# Side-chain swaps in a nanobody against argininosuccinate lyase

The target is argininosuccinate lyase from Rhodobacterales, or possibly one domain of it: MKATLRLTLATLALAATTLQAAAYDRTVRIHNDTGLTLVRFQSTNSGAKRWGSDVMGASTLPTGGAMKLHFDNAEGYCEFDFKAVFSDGTVLQKARVNVCETGDYYYTE

The starting binder is a nanobody of 125 residues: QVQLQESGGGLVQAGGSLRLSCAASGRTSDINAMGWFRQAPGKEREFVATIDWGDGATYYTDSVKGRFTISRDNAKNTVYLQMNSLKPDDTAVYYCAAINSVRYNFGNPSDYDYWGQGTQVTVSS

Here is the predicted structure of the unmutated complex.
């Protein structure tokens, strides 16, 4: 029995598992440090003409809170536009946030 | 760079309905929201309703919730205010307004960049 048979099977299994690295680090923790409650959050890749769905739904993010969001996409986009709406009617839009290079994003006063 | 023209105001009996229209023209591609304010004689201009131009979300002042509906027609660059169950306290000049900024409070008139000339709504008892 030759050892080459074991190495061949192990190599194929490892290659199959390593090829599923489609999830790049496009994870951003959104911090609400505004003194207000965050009630809507939407994003879109910066080339798109339409906003994505509100991720909050019936939920809210109180001041001092944070939420982790994933911006994984098959096209590999790194630049996203953000739109946040707060409980007092404040709206903040920011174009071209690089989620590939941003780990934490802060809303402040 | 943006011109706003209101229409649809008039005299109506209490309990009645009116529909206001506001057509936007000029450089409308940068508008982020459009809405309605009103001003009664001797009072400050107050927020009524706004619609987000990008996603269509709507916001209302509490006194009009359930009675007024804001909507839009993107093809015509026009916003509408359907006003039902009108009360004498709704009597005011109604102004269309639009926001060009990316940071604003939709209830704050000083954050609106463009304004119409106003249309009178009078609700008789």
């Amino acid at each position: 029995m030759k050892a080459t048979l074991r190495l061949t099977l192990a190599t194929l299994a490892l290659a199959a598992t390593t090829l599923q690295a489609a999830a790049y680090d496009r994870t951003v923790r959104i911090h609400n440090d505004t003194g207000l409650t965050l009630v809507r959050f939407q994003s879109t890749n910066s080339g798109a003409k339409r906003w994505g769905s509100d991720v909050m739904g019936a939920s809210t993010l109180p001041t001092g809170g944070a939420m982790k969001l994933h911006f994984d996409n098959a096209e590999g986009y790194c630049e996203f536009d953000f739109k946040a709406v707060f409980s007092d009617g404040t709206v903040l839009q920011k174009a071209r946030v690089n989620v590939c290079e941003t780990g934490d994003y802060y809303y402040t006063e | 760079q943006v011109q706003l023209q209101e229409s649809g105001g008039g005299l109506v009996q209490a309990g009645g309905s009116l529909r206001l229209s506001c057509a936007a023209s000029g450089r409308t591609s940068d508008i982020n929201a459009m809405g309605w304010f009103r001003q009664a004689p001797g009072k400050e201009r107050e927020f009524v309703a706004t619609i987000d131009w990008g996603d269509g979300a709507t916001y209302y002042t509490d006194s009009v919730k359930g009675r007024f509906t804001i909507s839009r027609d993107n093809a015509k660059n026009t916003v509408y205010l359907q006003m039902n169950s009108l009360k004498p306290d709704d009597t005011a000049v109604y102004y269309c307004a639009a926001i060009n900024s990316v940071r604003y409070n939709f209830g704050n008139p000083s954050d609106y960049d463009y304004w119409g000339q106003g249309t009178q709504v009078t609700v008789s008892s």

The site lies mostly on the target's β-strands and includes the loop residues Trp51 and Asp88. The binder's CDR3 runs alongside target residues Gly89 to Gln93, making backbone hydrogen bonds through Val102, Tyr104 and Phe106. From CDR2, Asp52 forms a salt bridge with the target's Lys83, Asp55 pairs with Arg40 and Lys83 and also contacts Gln42 and Trp51, and Tyr59 rests on Val85.

Every structure and outcome here comes from a computational model, and none has been checked by experiment. Residues are numbered sequentially along each chain, without an antibody numbering scheme. Each variant makes one swap in the binder and is compared with the parent sequence, meaning the best design up to that point.

## Val102 to Glu

Swapping Val102 in CDR3 for Glu lowers predicted affinity. Both residues hydrogen-bond to the target's Gln93 through the backbone and lie against it, so the contacts do not explain the drop. One possibility is that the strand-like pairing prefers valine, whose branched side chain favors an extended backbone.

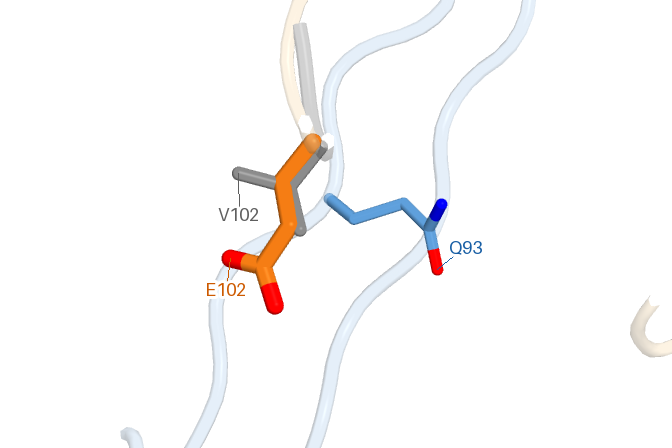
Val102 to Glu beside target Gln93, with the old side chain in gray, the new one in orange and the target in blue. Dashes in these pictures mark polar contacts in a single prediction; the text goes by what most predictions agree on, which may be fewer bonds.

## Asn32 to Trp

With Trp in place of Asn32 in CDR1, predicted affinity falls sharply. The asparagine only grazes the target's Gln93, yet the tryptophan variant cannot be placed reliably on the target. There may be too little room here for a large indole ring.

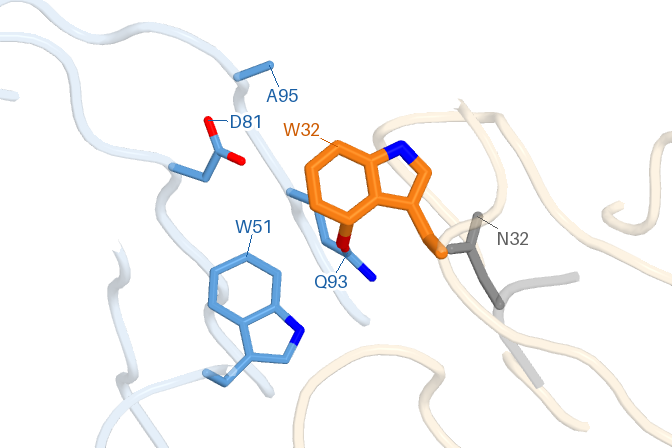
Asn32 to Trp, with target Trp51, Asp81, Gln93 and Ala95.

## Arg103 to Glu

Changing Arg103 in CDR3 to Glu is predicted to improve binding. Either side chain lies against the target's Leu92, and no new salt bridge appears at this position. The charge reversal may suit a site that carries Arg40 and Lys83, but the contacts themselves offer no explanation. Glu103 becomes part of the parent sequence.

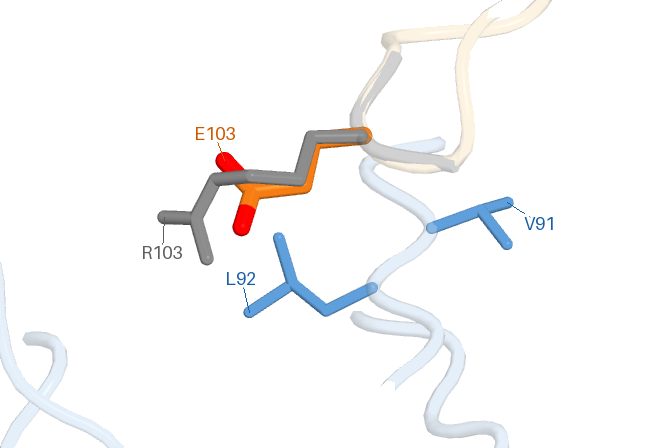
Arg103 to Glu, with target Val91 and Leu92.

## Ala57 to Val

The swap of Ala57 to Val in CDR2 leaves predicted affinity about level. Alanine scarcely reaches the target's Arg40, whereas valine settles against it. However, the binder's Asp55 loses its salt bridge to that same arginine, and the gain and loss plausibly cancel. The parent sequence keeps Ala57.

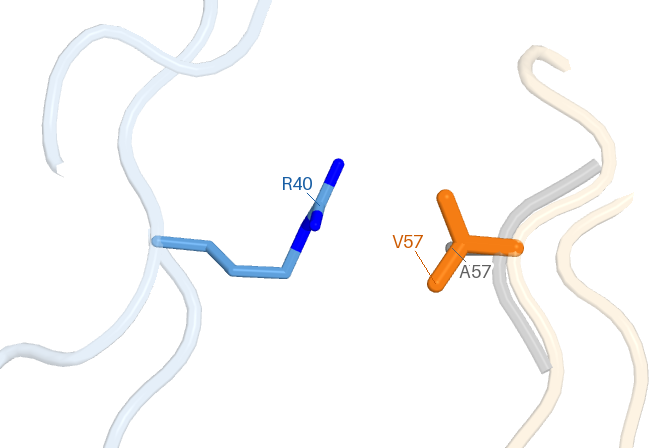
Ala57 to Val next to target Arg40.

## Phe106 to Val

Replacing Phe106 in CDR3 with Val puts the variant far behind in the prediction. The backbone hydrogen bond and close contact with the target's Gly89 both survive, while the binder's Asn105 trades packing against Thr90 for a hydrogen bond to it. The likely cost is the ring itself: glycine has no side chain, and leaves a flat patch that phenylalanine can cover better than valine.

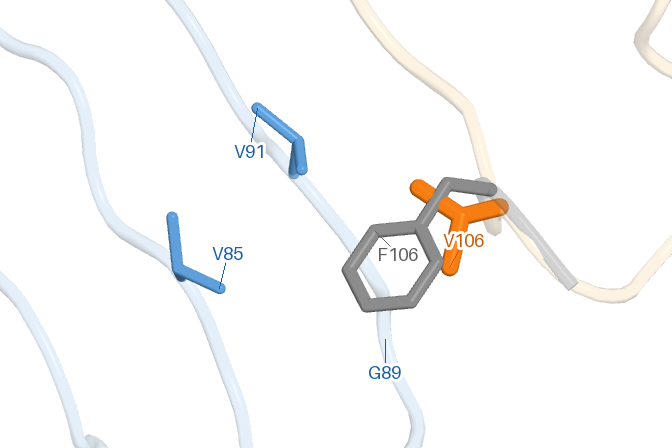
Phe106 to Val, with target Val85, Gly89 and Val91.

## Val102 to Ile

The variant with Ile at position 102 scores below the parent sequence. It keeps valine's backbone bond and packing with the target's Gln93, and the binder's Asn105 even gains a hydrogen bond to Thr90, so no lost contact accounts for the result. Isoleucine is branched like valine, which means branching alone is not enough. Since Glu and Ile are both longer than Val, size may be what matters.

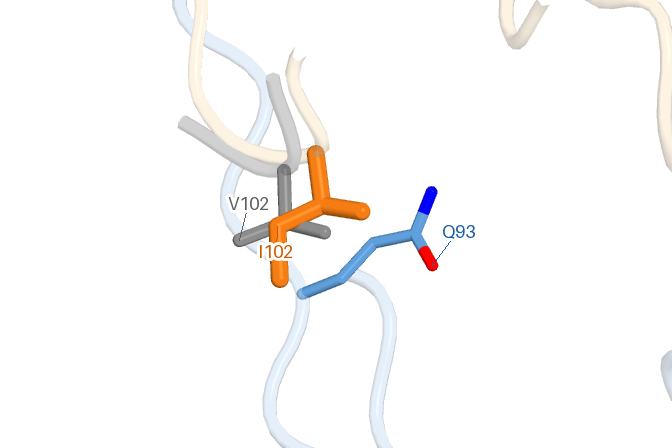
Val102 to Ile beside target Gln93.

## Ser29 to Asp

Ser29 to Asp, in CDR1, makes no appreciable difference to predicted affinity. Neither residue keeps up a contact with the target, so the added charge probably just faces solvent. Ser29 stays.

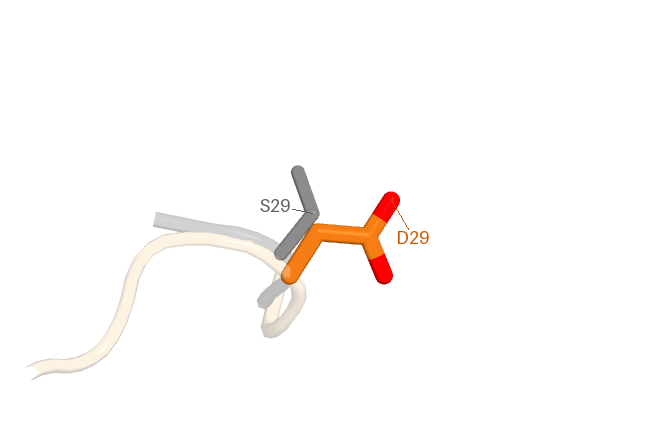
Ser29 to Asp, with no target residue near enough to be drawn.

## Tyr104 to Val

Predicted affinity falls steeply when Tyr104 in CDR3 becomes Val. Tyrosine lies against the target's Val91 and shares backbone hydrogen bonding with it, but the variant has no dependable bound position. Valine could in principle make the same backbone bond, which suggests that the pairing needs support from the larger side chain.

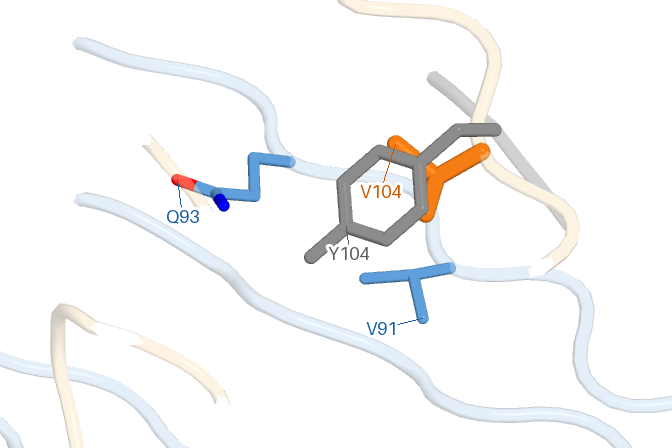
Tyr104 to Val, overlaid on the parent sequence's pose, with target Val91 and Gln93.

## Tyr59 to Val

Swapping Tyr59 in CDR2 for Val is predicted to impair binding severely. The tyrosine rests on the target's Val85, while valine makes no lasting contact, apparently because it is too short. The binder's Asp55 also stops packing against Gln42, so the ring may help position the rest of the loop.

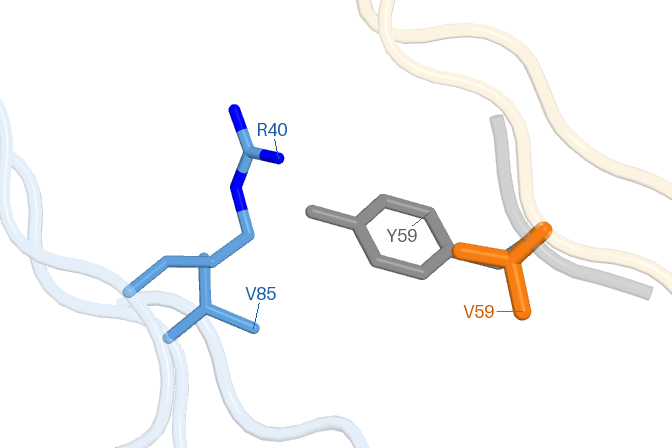
Tyr59 to Val, with target Arg40 and Val85.

## Gly54 to Tyr

Tyr in place of Gly54 in CDR2 comes out behind in the prediction. Glycine only brushes the target's Trp51, and tyrosine does no more, despite the chance to stack two aromatic rings. The contacts leave the loss unexplained, though the loop may rely on backbone angles that glycine adopts most easily.

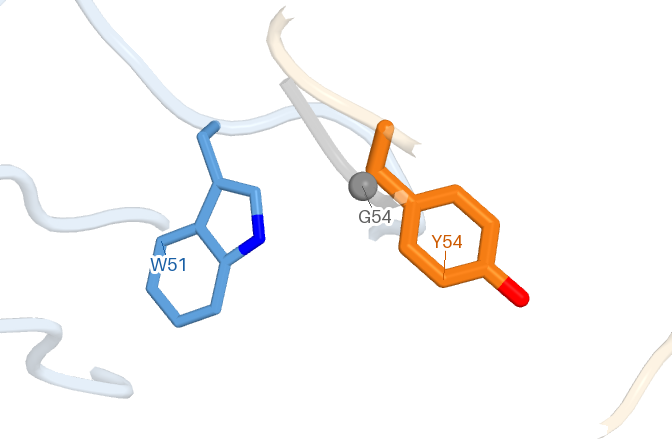
Gly54 to Tyr near target Trp51.

## Asp52 to Glu

Lengthening Asp52 in CDR2 to Glu brings a large fall in predicted affinity. The salt bridge to the target's Lys83 persists, but the binder's Asp55 no longer packs against Gln42. The extra methylene group probably displaces the loop, so that keeping the charge does not preserve the fit.

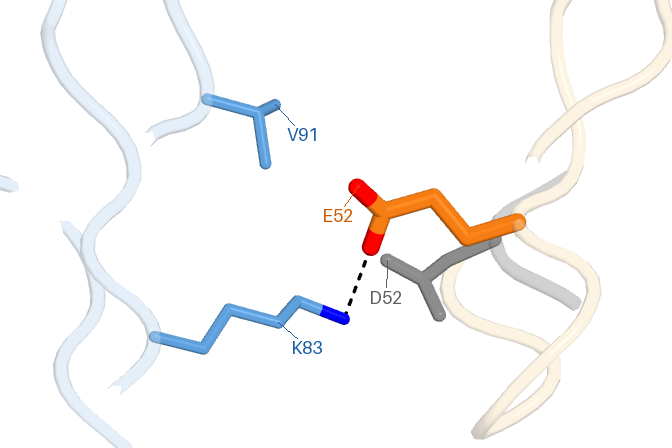
Asp52 to Glu, with target Lys83 and Val91.

## Phe106 to Glu

The Phe106 to Glu variant scores far below the parent sequence. Phenylalanine covers the target's Gly89 and bonds to its backbone, whereas with glutamate the model finds no convincing arrangement of the complex. Together with the valine result, this points to a need for a broad nonpolar side chain, and a carboxylate would be costly to bury here.

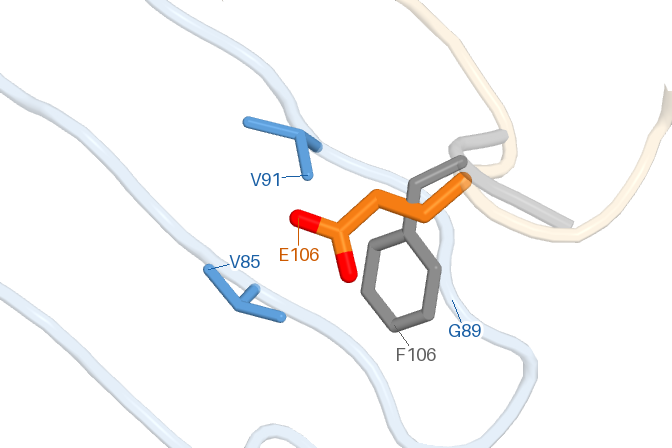
Phe106 to Glu, superimposed on the parent sequence's pose, with target Val85, Gly89 and Val91.

## Gly107 to Arg

When Gly107 in CDR3 becomes Arg, predicted affinity rises. Glycine has no stable contact with the target, while arginine just reaches Asp88 and Gly89. A positive charge near the acidic Asp88 could help, although the contact is light and no salt bridge is seen. Arg107 is carried forward alongside Glu103.

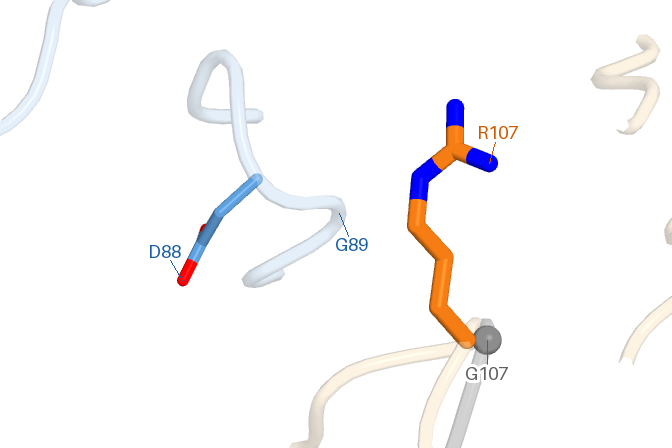
Gly107 to Arg, with target Asp88 and Gly89.

## Asp52 to Tyr

Putting Tyr at position 52 is predicted to impair binding greatly. The aspartate's salt bridge to the target's Lys83 is no longer possible, and the modelled placement of the binder becomes uncertain. Tyrosine is neutral and bulky, and as even Glu fares poorly, the position seems to call for a short acid.

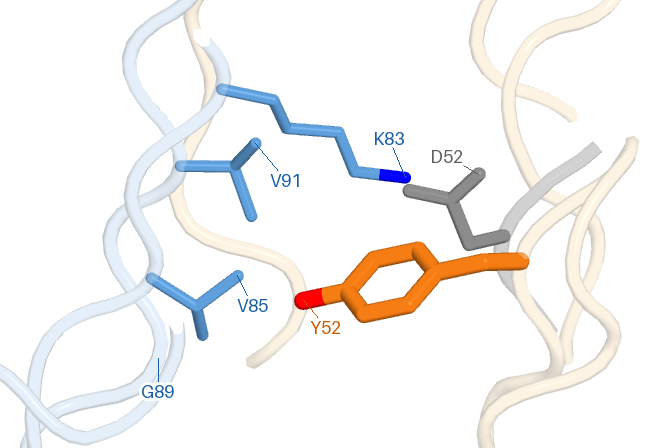
Asp52 to Tyr, with target Lys83, Val85, Gly89 and Val91.

## Asn105 to Asp

Asn105 to Asp, in CDR3, comes out far behind in the prediction. In the parent sequence, the asparagine hydrogen-bonds to both the backbone and side chain of the target's Asp88 and lies against Gly89 and Thr90. The variant has no well-defined binding mode. Aspartate has nearly the same shape, but it lacks the amide's hydrogen-bond donor and would probably be repelled by Asp88.

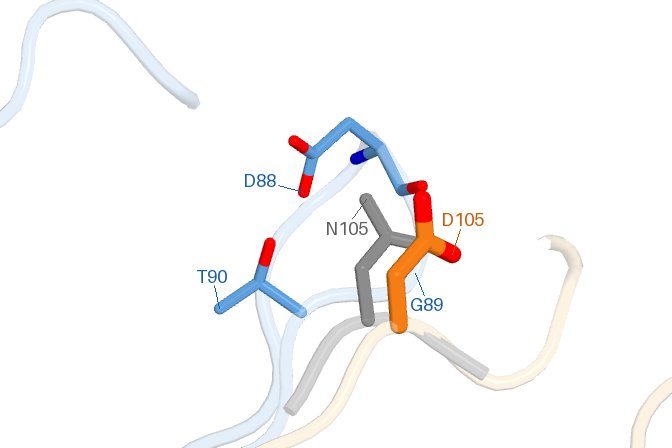
Asn105 to Asp, with target Asp88, Gly89 and Thr90.

## Tyr104 to Arg

With Arg replacing Tyr104, predicted affinity drops a long way. Tyrosine's packing and backbone pairing with the target's Val91 give way to a complex the model cannot settle on. Arginine has the reach that valine lacks, so length alone seems insufficient, and its flexible, charged side chain is probably a poor partner for Val91.

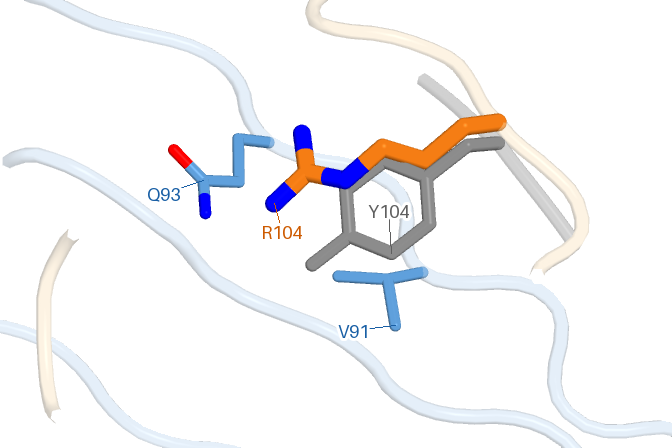
Tyr104 to Arg, with target Val91 and Gln93.

## Tyr104 to Ser

Ser at position 104 scores far below the parent sequence. Serine retains a hydroxyl group but has no ring to lay against the target's Val91, and again no trustworthy placement emerges. What Val, Arg and Ser all lack is an aromatic ring, the likeliest reason that tyrosine suits this position.

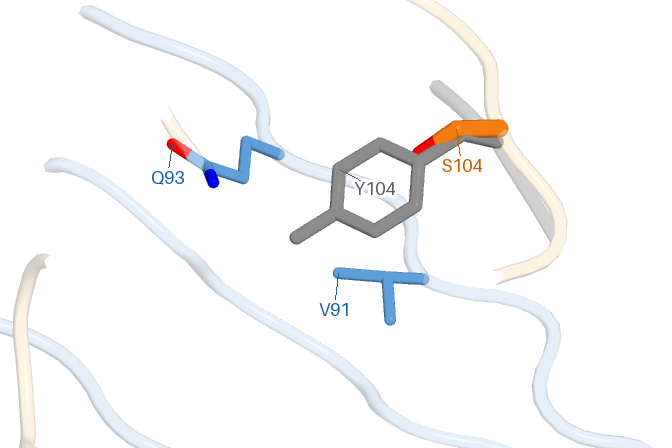
Tyr104 to Ser, laid over the parent sequence's pose, with target Val91 and Gln93.

## The final design

The best design overall combines Arg103 to Glu with Gly107 to Arg. It comes out far ahead of the starting nanobody in the prediction, and its interface is modelled with confidence.

Its sequence is: QVQLQESGGGLVQAGGSLRLSCAASGRTSDINAMGWFRQAPGKEREFVATIDWGDGATYYTDSVKGRFTISRDNAKNTVYLQMNSLKPDDTAVYYCAAINSVEYNFRNPSDYDYWGQGTQVTVSS

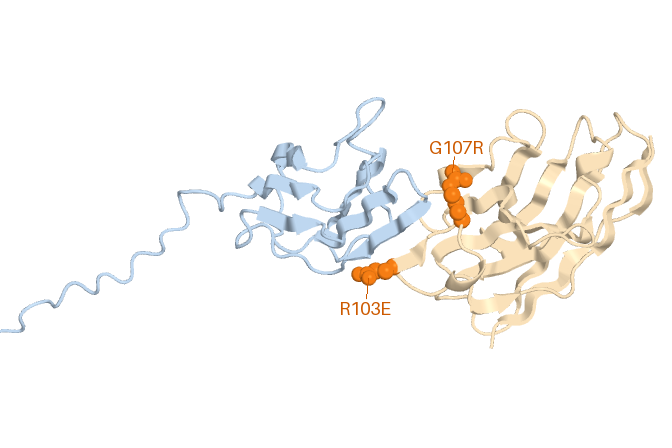
The final complex, with the target in pale blue, the binder in pale orange and the changed side chains, Glu103 and Arg107, as orange spheres.

## What this target wants from a binder

The predictions favor a CDR3 that pairs, backbone to backbone, with the target's Gly89, Val91 and Gln93. Side chains appear to matter as much as the pairing: compact Val102 beside Gln93, aromatic Tyr104 on Val91, and aromatic Phe106 over Gly89 and Val91. Between the rings, Asn105 supplies a neutral amide that can donate hydrogen bonds to the target's Asp88.

In CDR2, they favor the short acid Asp52 opposite the target's Lys83 and the long reach of Tyr59 to Val85. Asp55 bridges Arg40 and Lys83 in both the starting and final models, although it is never itself swapped. The predicted gains come from positions flanking the main CDR3 contacts, with Glu103 against the target's Leu92 and Arg107 near Asp88.

The swaps to avoid, by these predictions, are those that remove the ring at binder position 59, 104 or 106, lengthen the side chain at 52 or 102, put an acid at 105, or add a bulky aromatic at 32 or 54.